A nanobody against a bacterial N-acetyltransferase domain-containing protein

The starting design was a 122-residue nanobody modelled against a patch of helices and loops on a bacterial N-acetyltransferase domain-containing protein. All structures and binding outcomes described here were computed, and none was measured.

Target sequence: MKIRRANEKDMEGINCLLCQVLAVHHEGRPDLFQKDTKKYTDEELRALLGKDKRPVFVAVDEKEQVMGYAFCIFQQHIGDNILTDIRTLYIDDLCVDEHCRGQQIGRSLYDFVLDFAKKQHCYNVTLNVWACNEGALRFYERCGLVPQKIGMETILTG

Starting design: QVQLAESGGGLVQAGGSLRLSCAASGRSFKPLSMGWFRQAPGKERDFVAGIRWYNGNTYYADSVKGRFTITRDNYKNTLYLQMDSLKPEDTAVYYCKGSFENKRRNTAYAVWGQGTLVTVSS

The two are predicted to dock like this:
Amino acid sequence: MKIRRANEKDMEGINCLLCQVLAVHHEGRPDLFQKDTKKYTDEELRALLGKDKRPVFVAVDEKEQVMGYAFCIFQQHIGDNILTDIRTLYIDDLCVDEHCRGQQIGRSLYDFVLDFAKKQHCYNVTLNVWACNEGALRFYERCGLVPQKIGMETILTG
Amino acid sequence: QVQLAESGGGLVQAGGSLRLSCAASGRSFKPLSMGWFRQAPGKERDFVAGIRWYNGNTYYADSVKGRFTITRDNYKNTLYLQMDSLKPEDTAVYYCKGSFENKRRNTAYAVWGQGTLVTVSS
Repeated sequence: MKIRRANEKDMEGINCLLCQVLAVHHEGRPDLFQKDTKKYTDEELRALLGKDKRPVFVAVDEKEQVMGYAFCIFQQHIGDNILTDIRTLYIDDLCVDEHCRGQQIGRSLYDFVLDFAKKQHCYNVTLNVWACNEGALRFYERCGLVPQKIGMETILTG
Repeated sequence: QVQLAESGGGLVQAGGSLRLSCAASGRSFKPLSMGWFRQAPGKERDFVAGIRWYNGNTYYADSVKGRFTITRDNYKNTLYLQMDSLKPEDTAVYYCKGSFENKRRNTAYAVWGQGTLVTVSS
């Protein structure tokens, strides 16, 4: 298993995994997440793979088969009136193929992203976990992440 | 939507063989991947074998490596699972699962078959 930057050759492998992530979120919050769609069109994904501020990493096997990915975004608030100008690497999406469960690919992807962020002089690595996804919450807690902020919701019934 | 239909399950003695089939039918579709899962009584549904449709690469759960072989027929849109050297632990309902996309509509979805029972007697 090898972790590297994604390129256009990885698009079909990434597409195999994109539908799995949406299905998880739709199951937990069907009011917020559509069923049977893709987060990115091929055109959007191709354009995204070329952006330096949005690095995408893939975990591949010896046949270059995509087993997992991490979509990341560099963030920095230069000249903000109240926020400092620290550099953050935000993990927008991290996914492992369902057939690869138990192979520690998720931990390996996270550790790689963390090391990449350190080498890029980031102050922190951040992400958001949907409350309905308890498995992801426990996974990131075991990785050493702590709550930065908490999103709260009340649904208006009328 | 695509529909999946499994066949080939049944009762077999330990050490025997079975071949499962999964036929895909329905509207125009492009497979991304297809595979087999199984659920033994009282257990969760587990991955068995899969194939990435675009390049033909196969992968297997450790418990079936060397005994099971996944293959496909692109012309019939049919997935096969050859199960050799069957053990009582292989007893389960076997489900076919496919992931499909339509690039024009930007849709992608998974479909499960209804399952076929495999019973391996000791």

Numbering is sequential along each chain and follows no antibody scheme. The binder's L32 in CDR1 and Y54 in CDR2 lay along the target helix carrying E12, G13, N15 and C16. Also in CDR2, R52 formed a salt bridge with target D97, while N55 and N57 hydrogen-bonded to target Q65. Framework residues F37 and F47 rested on target E98 and H99. CDR3 covered the target's D36 to D42 stretch, and its K97, E101 and K103 paired with target E98, K38 and D42, respectively. Each round mutated the working design, meaning the best one up to that point.

1. Next to the starting design, the E101I variant was predicted to bind worse. The CDR3 glutamate had formed a salt bridge with target K38. Isoleucine offered that lysine no countercharge, a likely reason why the variant could not be placed reliably on the target.

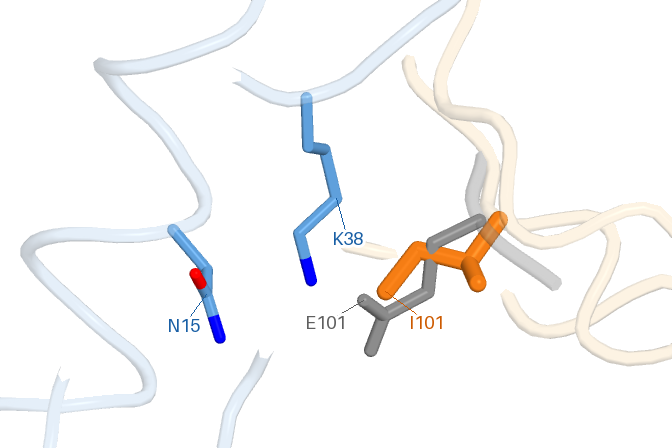
E101I overlaid on the earlier pose near target N15 and K38, with the old side chain gray, the new one orange and target residues blue. Here and below, any dashes link polar atoms that lie close in one sampled model; the discussion ignores those that don't recur across predictions.

2. The K103R mutation hurt predicted binding. This CDR3 lysine had paired with target D42 while lying close to the like charge of target K38. Arginine preserved the charge, so its broader tip may have fitted poorly between the two, though the model was too uncertain to show this.

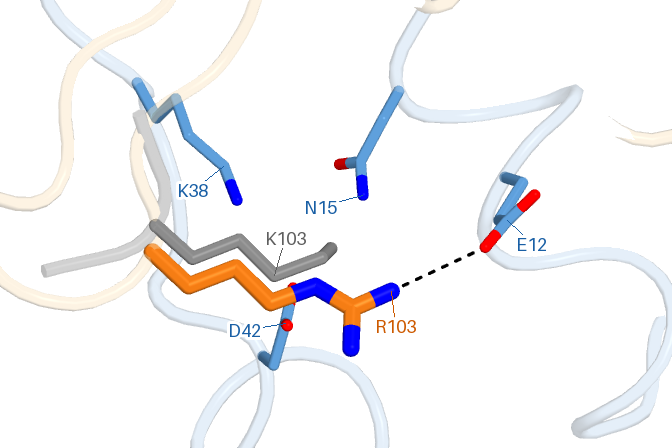
K103R with target E12, N15, K38 and D42.

3. Introducing T58M+N106A lowered the computed affinity. T58 in CDR2 had only grazed target K63, whereas N106 in CDR3 had hydrogen-bonded to the backbone of target K38 and leaned on target T41. Alanine's side chain could not make that bond, but with two mutations and no dependable pose, the cause stayed open.

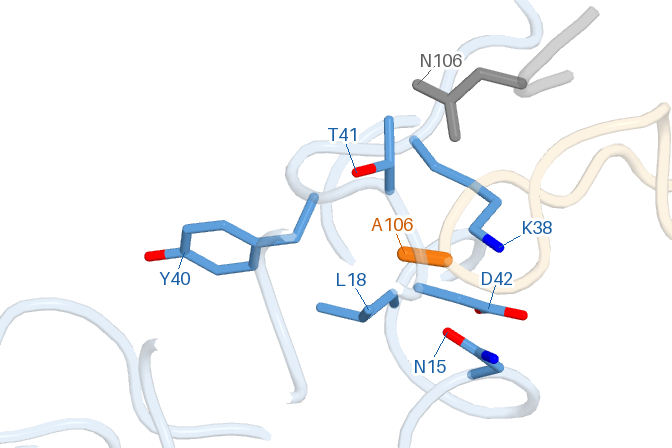
N106A overlaid on the earlier pose, near target K38, T41 and D42.

4. The L32D variant was predicted to bind less well than the working design, and its placement was uncertain. Leucine had covered N15 and C16 on the target helix. Aspartate probably suited this spot poorly because burying a charge without a partner is costly.

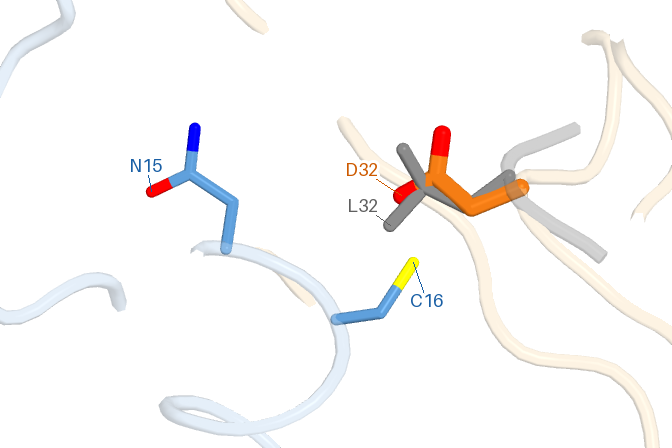
L32D beside target N15 and C16.

5. The N55S mutation weakened modelled binding. The CDR2 asparagine had hydrogen-bonded to target Q65. Serine is also polar but shorter, and may have failed to reach it; there was no trustworthy pose in which to check.

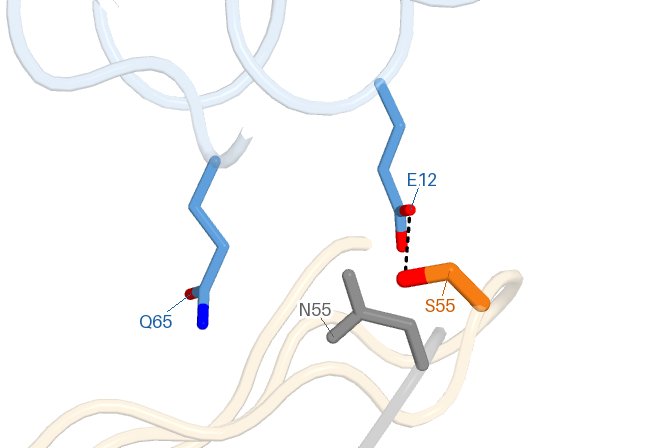
N55S with target E12 and Q65.

6. Introducing Y54F+T107N reduced the expected affinity. Phenylalanine kept the ring that had lain on target E12, G13 and C16, and T107 in CDR3 had only brushed target D36, T37 and K38. The old contacts did not explain the loss, and the new ones could not be determined.

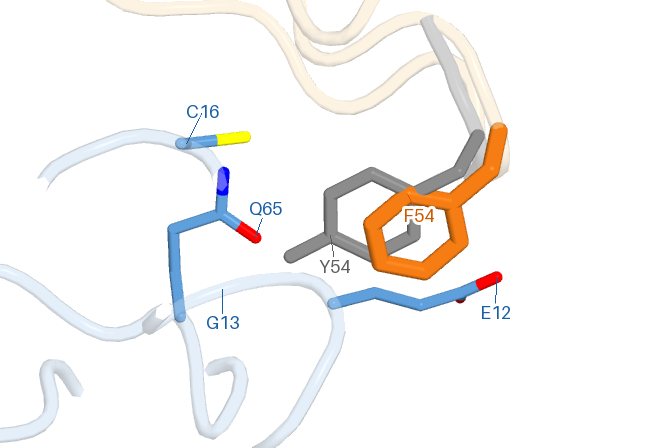
Y54F overlaid on the earlier pose, with target E12, G13, C16 and Q65.

7. Compared with the working design, Y59M+N106I was predicted to bind worse. Methionine removed a CDR2 ring that had rested on target H99, and isoleucine removed the amide bonded to the backbone of target K38. Either loss could have mattered, and no reliable complex emerged.

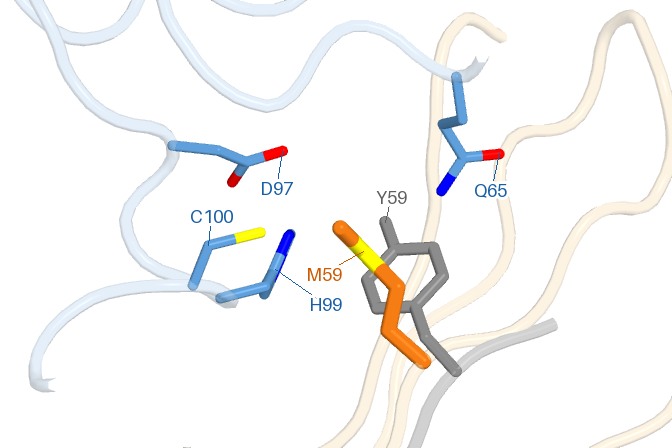
Y59M near target Q65, D97, H99 and C100.

8. The A108N mutation hurt computed binding. This CDR3 alanine had sat against target K38, its backbone hydrogen-bonded to that of target D36. A larger, polar side chain may have disturbed this close approach, although the variant's pose was unresolved.

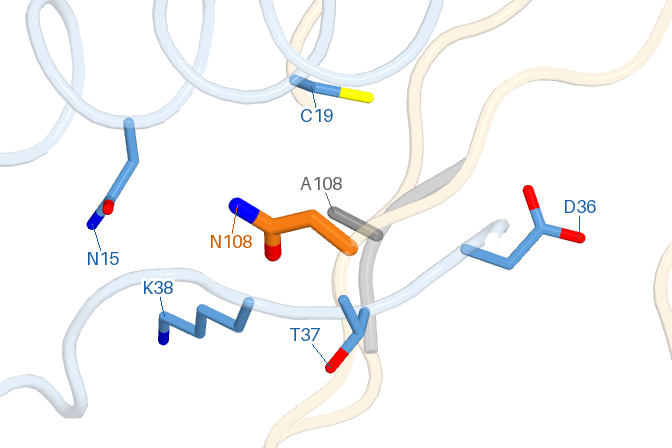
A108N among target N15, C19, D36, T37 and K38.

9. Introducing N106D+A108F lowered the predicted affinity and left the placement in doubt. Aspartate could not donate a side-chain hydrogen bond to the backbone of target K38, and phenylalanine added bulk beside the same lysine. Their effects could not be separated. The starting sequence remained the working design.

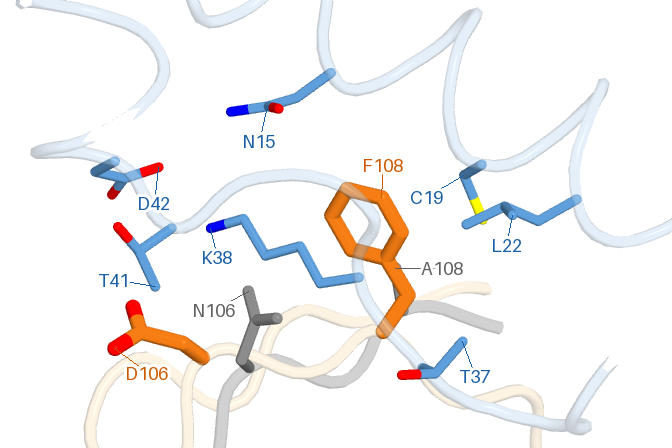
N106D+A108F with target C19, T37, K38, T41 and D42.

10. Next to the working design, the R52Y variant was predicted to bind far better. Arginine had touched target C16 and Q65, bonded to the backbone of target V66 and formed the salt bridge with target D97. Tyrosine instead lay against target Q65 and D97 and hydrogen-bonded to the latter. A rigid ring with a polar tip may have filled this site better than a flexible, charged chain. Elsewhere, binder K30 gained a salt bridge with target E12, and binder Y59 left target H99 and hydrogen-bonded to target D61. R52Y was carried forward.

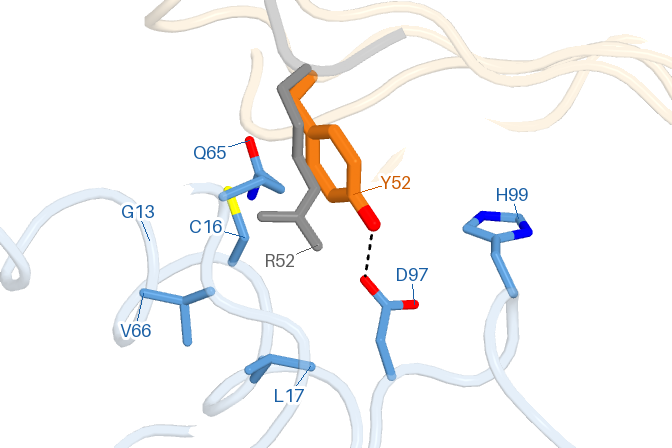
R52Y with target C16, Q65, V66, D97 and H99.

11. The L32Y+N55W mutations badly hurt predicted binding. In the working design, L32 touched target C16 and C19, and N55 still bonded to target Q65. Two large rings may have crowded the interface, or the missing amide may have mattered. The variant gave no credible pose to distinguish these explanations.

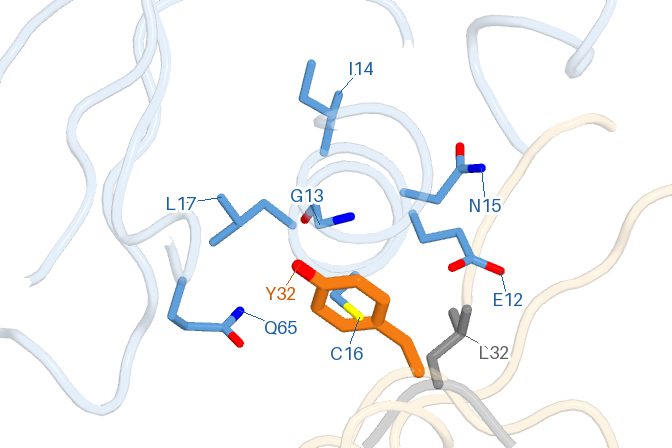
L32Y overlaid on the earlier pose, beside target E12 through L17 and Q65.

12. Introducing Y54W+Y109L raised the computed affinity. Tryptophan covered target E12, G13 and C16 as tyrosine had, but gave up a hydrogen bond to target Q65. Its broader ring may have suited the helix face left open by that glycine. Leucine in CDR3 kept the contact with target D36. Binder Y52 gained packing and a hydrogen bond with target H99, and binder F37 regained contact with target E98. Meanwhile, binder K30 lost its salt bridge, and binder N106 and A108 lost their bonds to the backbone of target K38 and D36. Neither mutation was tested alone, and both were carried forward.

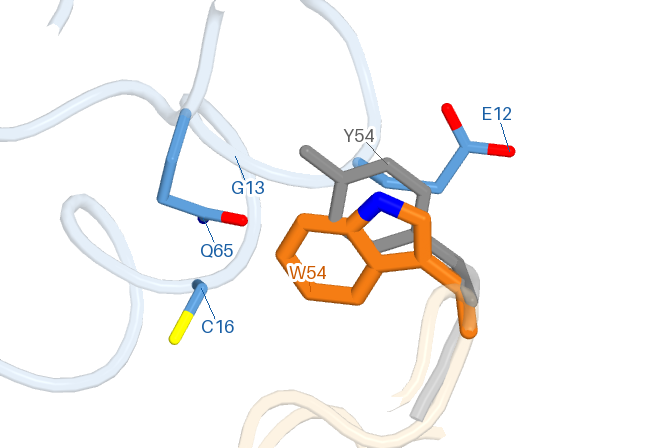
Y54W with target E12, G13, C16 and Q65.

13. The A108F variant was predicted to bind about as well as the working design. Alanine by now touched target C19 and K38, with a backbone hydrogen bond to target T37. Phenylalanine kept these and reached target N15 and L18, while binder Y52 picked up target C16. The extra contact brought no clear benefit, and the mutation was not adopted in this round.

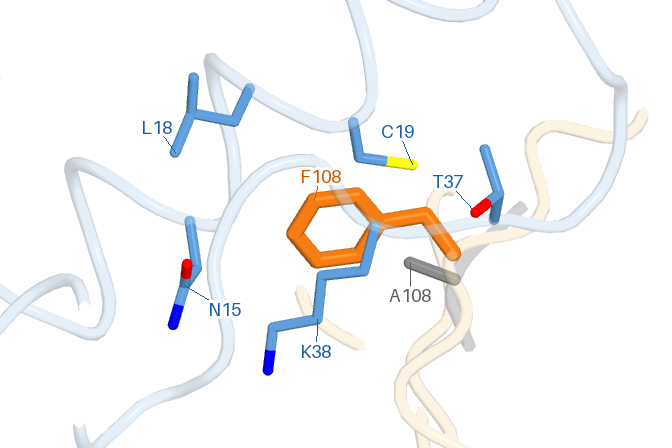
A108F among target N15, L18, C19, T37 and K38.

14. The L32F mutation was roughly neutral for modelled binding. Phenylalanine rested on target N15 and C16 just as leucine did, suggesting that either nonpolar side chain could cover this spot. The working design kept leucine.

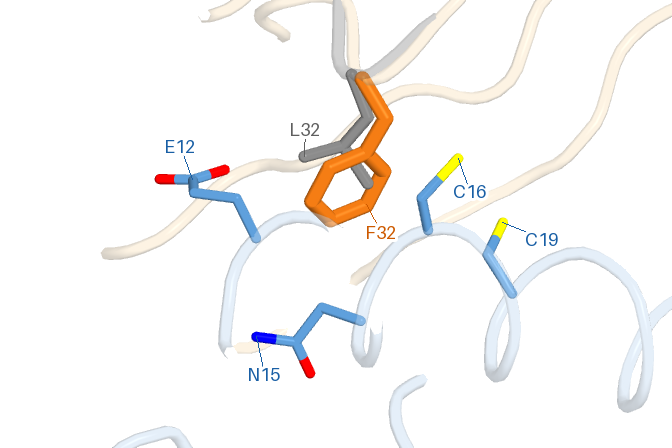
L32F beside target E12, N15, C16 and C19.

15. Introducing Y52A sharply lowered the expected affinity. Tyrosine had fitted against target Q65, D97 and H99 and hydrogen-bonded to the last two. Alanine had neither ring nor hydroxyl, and the binder could no longer be positioned with confidence, which supported a role for Y52 as an anchor.

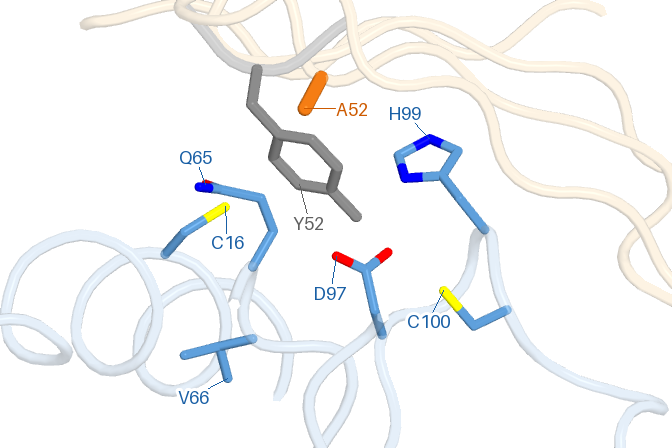
Y52A with target C16, Q65, D97 and H99.

16. Against the working design, Y52G+E101Q was predicted to bind far worse. Glycine removed the side chain that had engaged target Q65, D97 and H99, and glutamine removed the charge paired with target K38. No dependable pose remained. Given round 15, losing the tyrosine was probably sufficient, so the cost of E101Q was unknown.

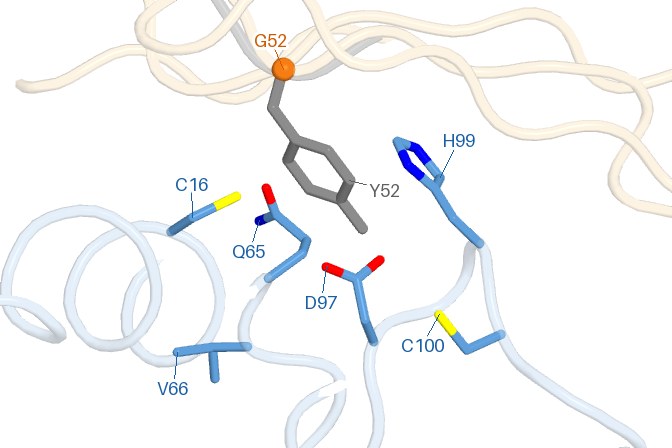
Y52G overlaid on the earlier pose, with target C16, Q65, D97 and H99.

17. The W54Y+E101S mutations greatly weakened computed binding. The restored tyrosine still covered target E12, G13 and C16 and recovered its bond to target Q65. Serine lost the salt bridge with target K38 and made no lasting contact, and binder K103 no longer lay near that lysine. Together with round 1, this suggested that the missing glutamate mattered, although the smaller ring at position 54 may have contributed.

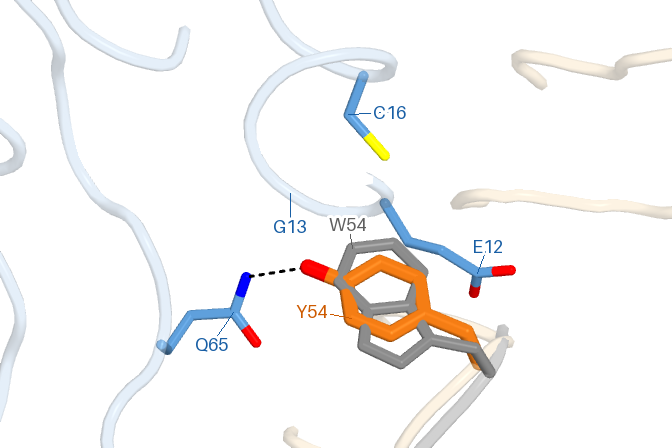
W54Y with target E12, G13, C16 and Q65.

18. Introducing S99N+A108F raised the predicted affinity. In CDR3, asparagine kept serine's contact with target C19 and added a hydrogen bond to target E98. Phenylalanine again spread over target N15, L18, C19 and K38. Binder Y52 and T107 gained contact with target C16 and T37, respectively, while binder L109 left target D36. Since A108F alone had been neutral on the same design, the gain pointed to S99N, though it might have depended on having F108 present. Both were carried forward.

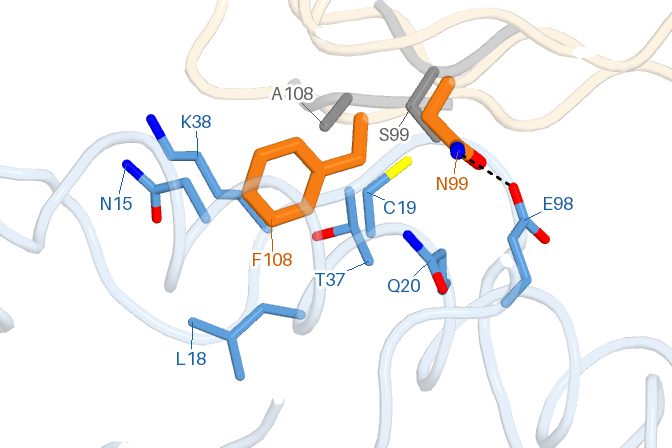
S99N+A108F with target N15, L18, C19, T37, K38 and E98.

The best design overall was the one from round 18, carrying R52Y+Y54W+S99N+A108F+Y109L. It was predicted to bind far better than the starting design, and its interface was modelled with confidence.

Final design: QVQLAESGGGLVQAGGSLRLSCAASGRSFKPLSMGWFRQAPGKERDFVAGIYWWNGNTYYADSVKGRFTITRDNYKNTLYLQMDSLKPEDTAVYYCKGNFENKRRNTFLAVWGQGTLVTVSS

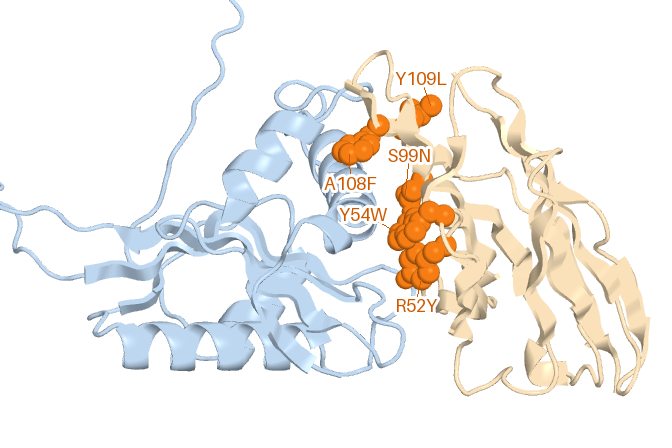
The whole final complex, with the target pale blue, the binder pale orange and the side chains that differ from the start as orange spheres.

The predictions most clearly favored tyrosine at binder position 52, nestled among target C16, Q65, D97 and H99 and hydrogen-bonded to the last two. Along the target helix, they favored tryptophan at binder position 54, adopted together with leucine at 109, and accepted leucine or phenylalanine at 32. In CDR3, they favored asparagine at 99 reaching target E98, accompanied by phenylalanine at 108, whose extra packing was not enough alone.

They also favored keeping the binder's polar pairings: E101 with target K38, K103 with target D42, and N55 with target Q65. Binder F37, F47, N57 and K97 contacted the target in both the starting and final designs but were never varied.

The mutations to avoid, on these predictions, were those that stripped the ring from binder position 52, removed the acid at 101, put an acid at 32 or shortened 55, along with K103R and A108N. Replacements of binder N106 always fared worse, but were only tried in pairs. Many of these losses came before R52Y and gave no reliable structure, so their explanations remained inferences that may not transfer to the final design.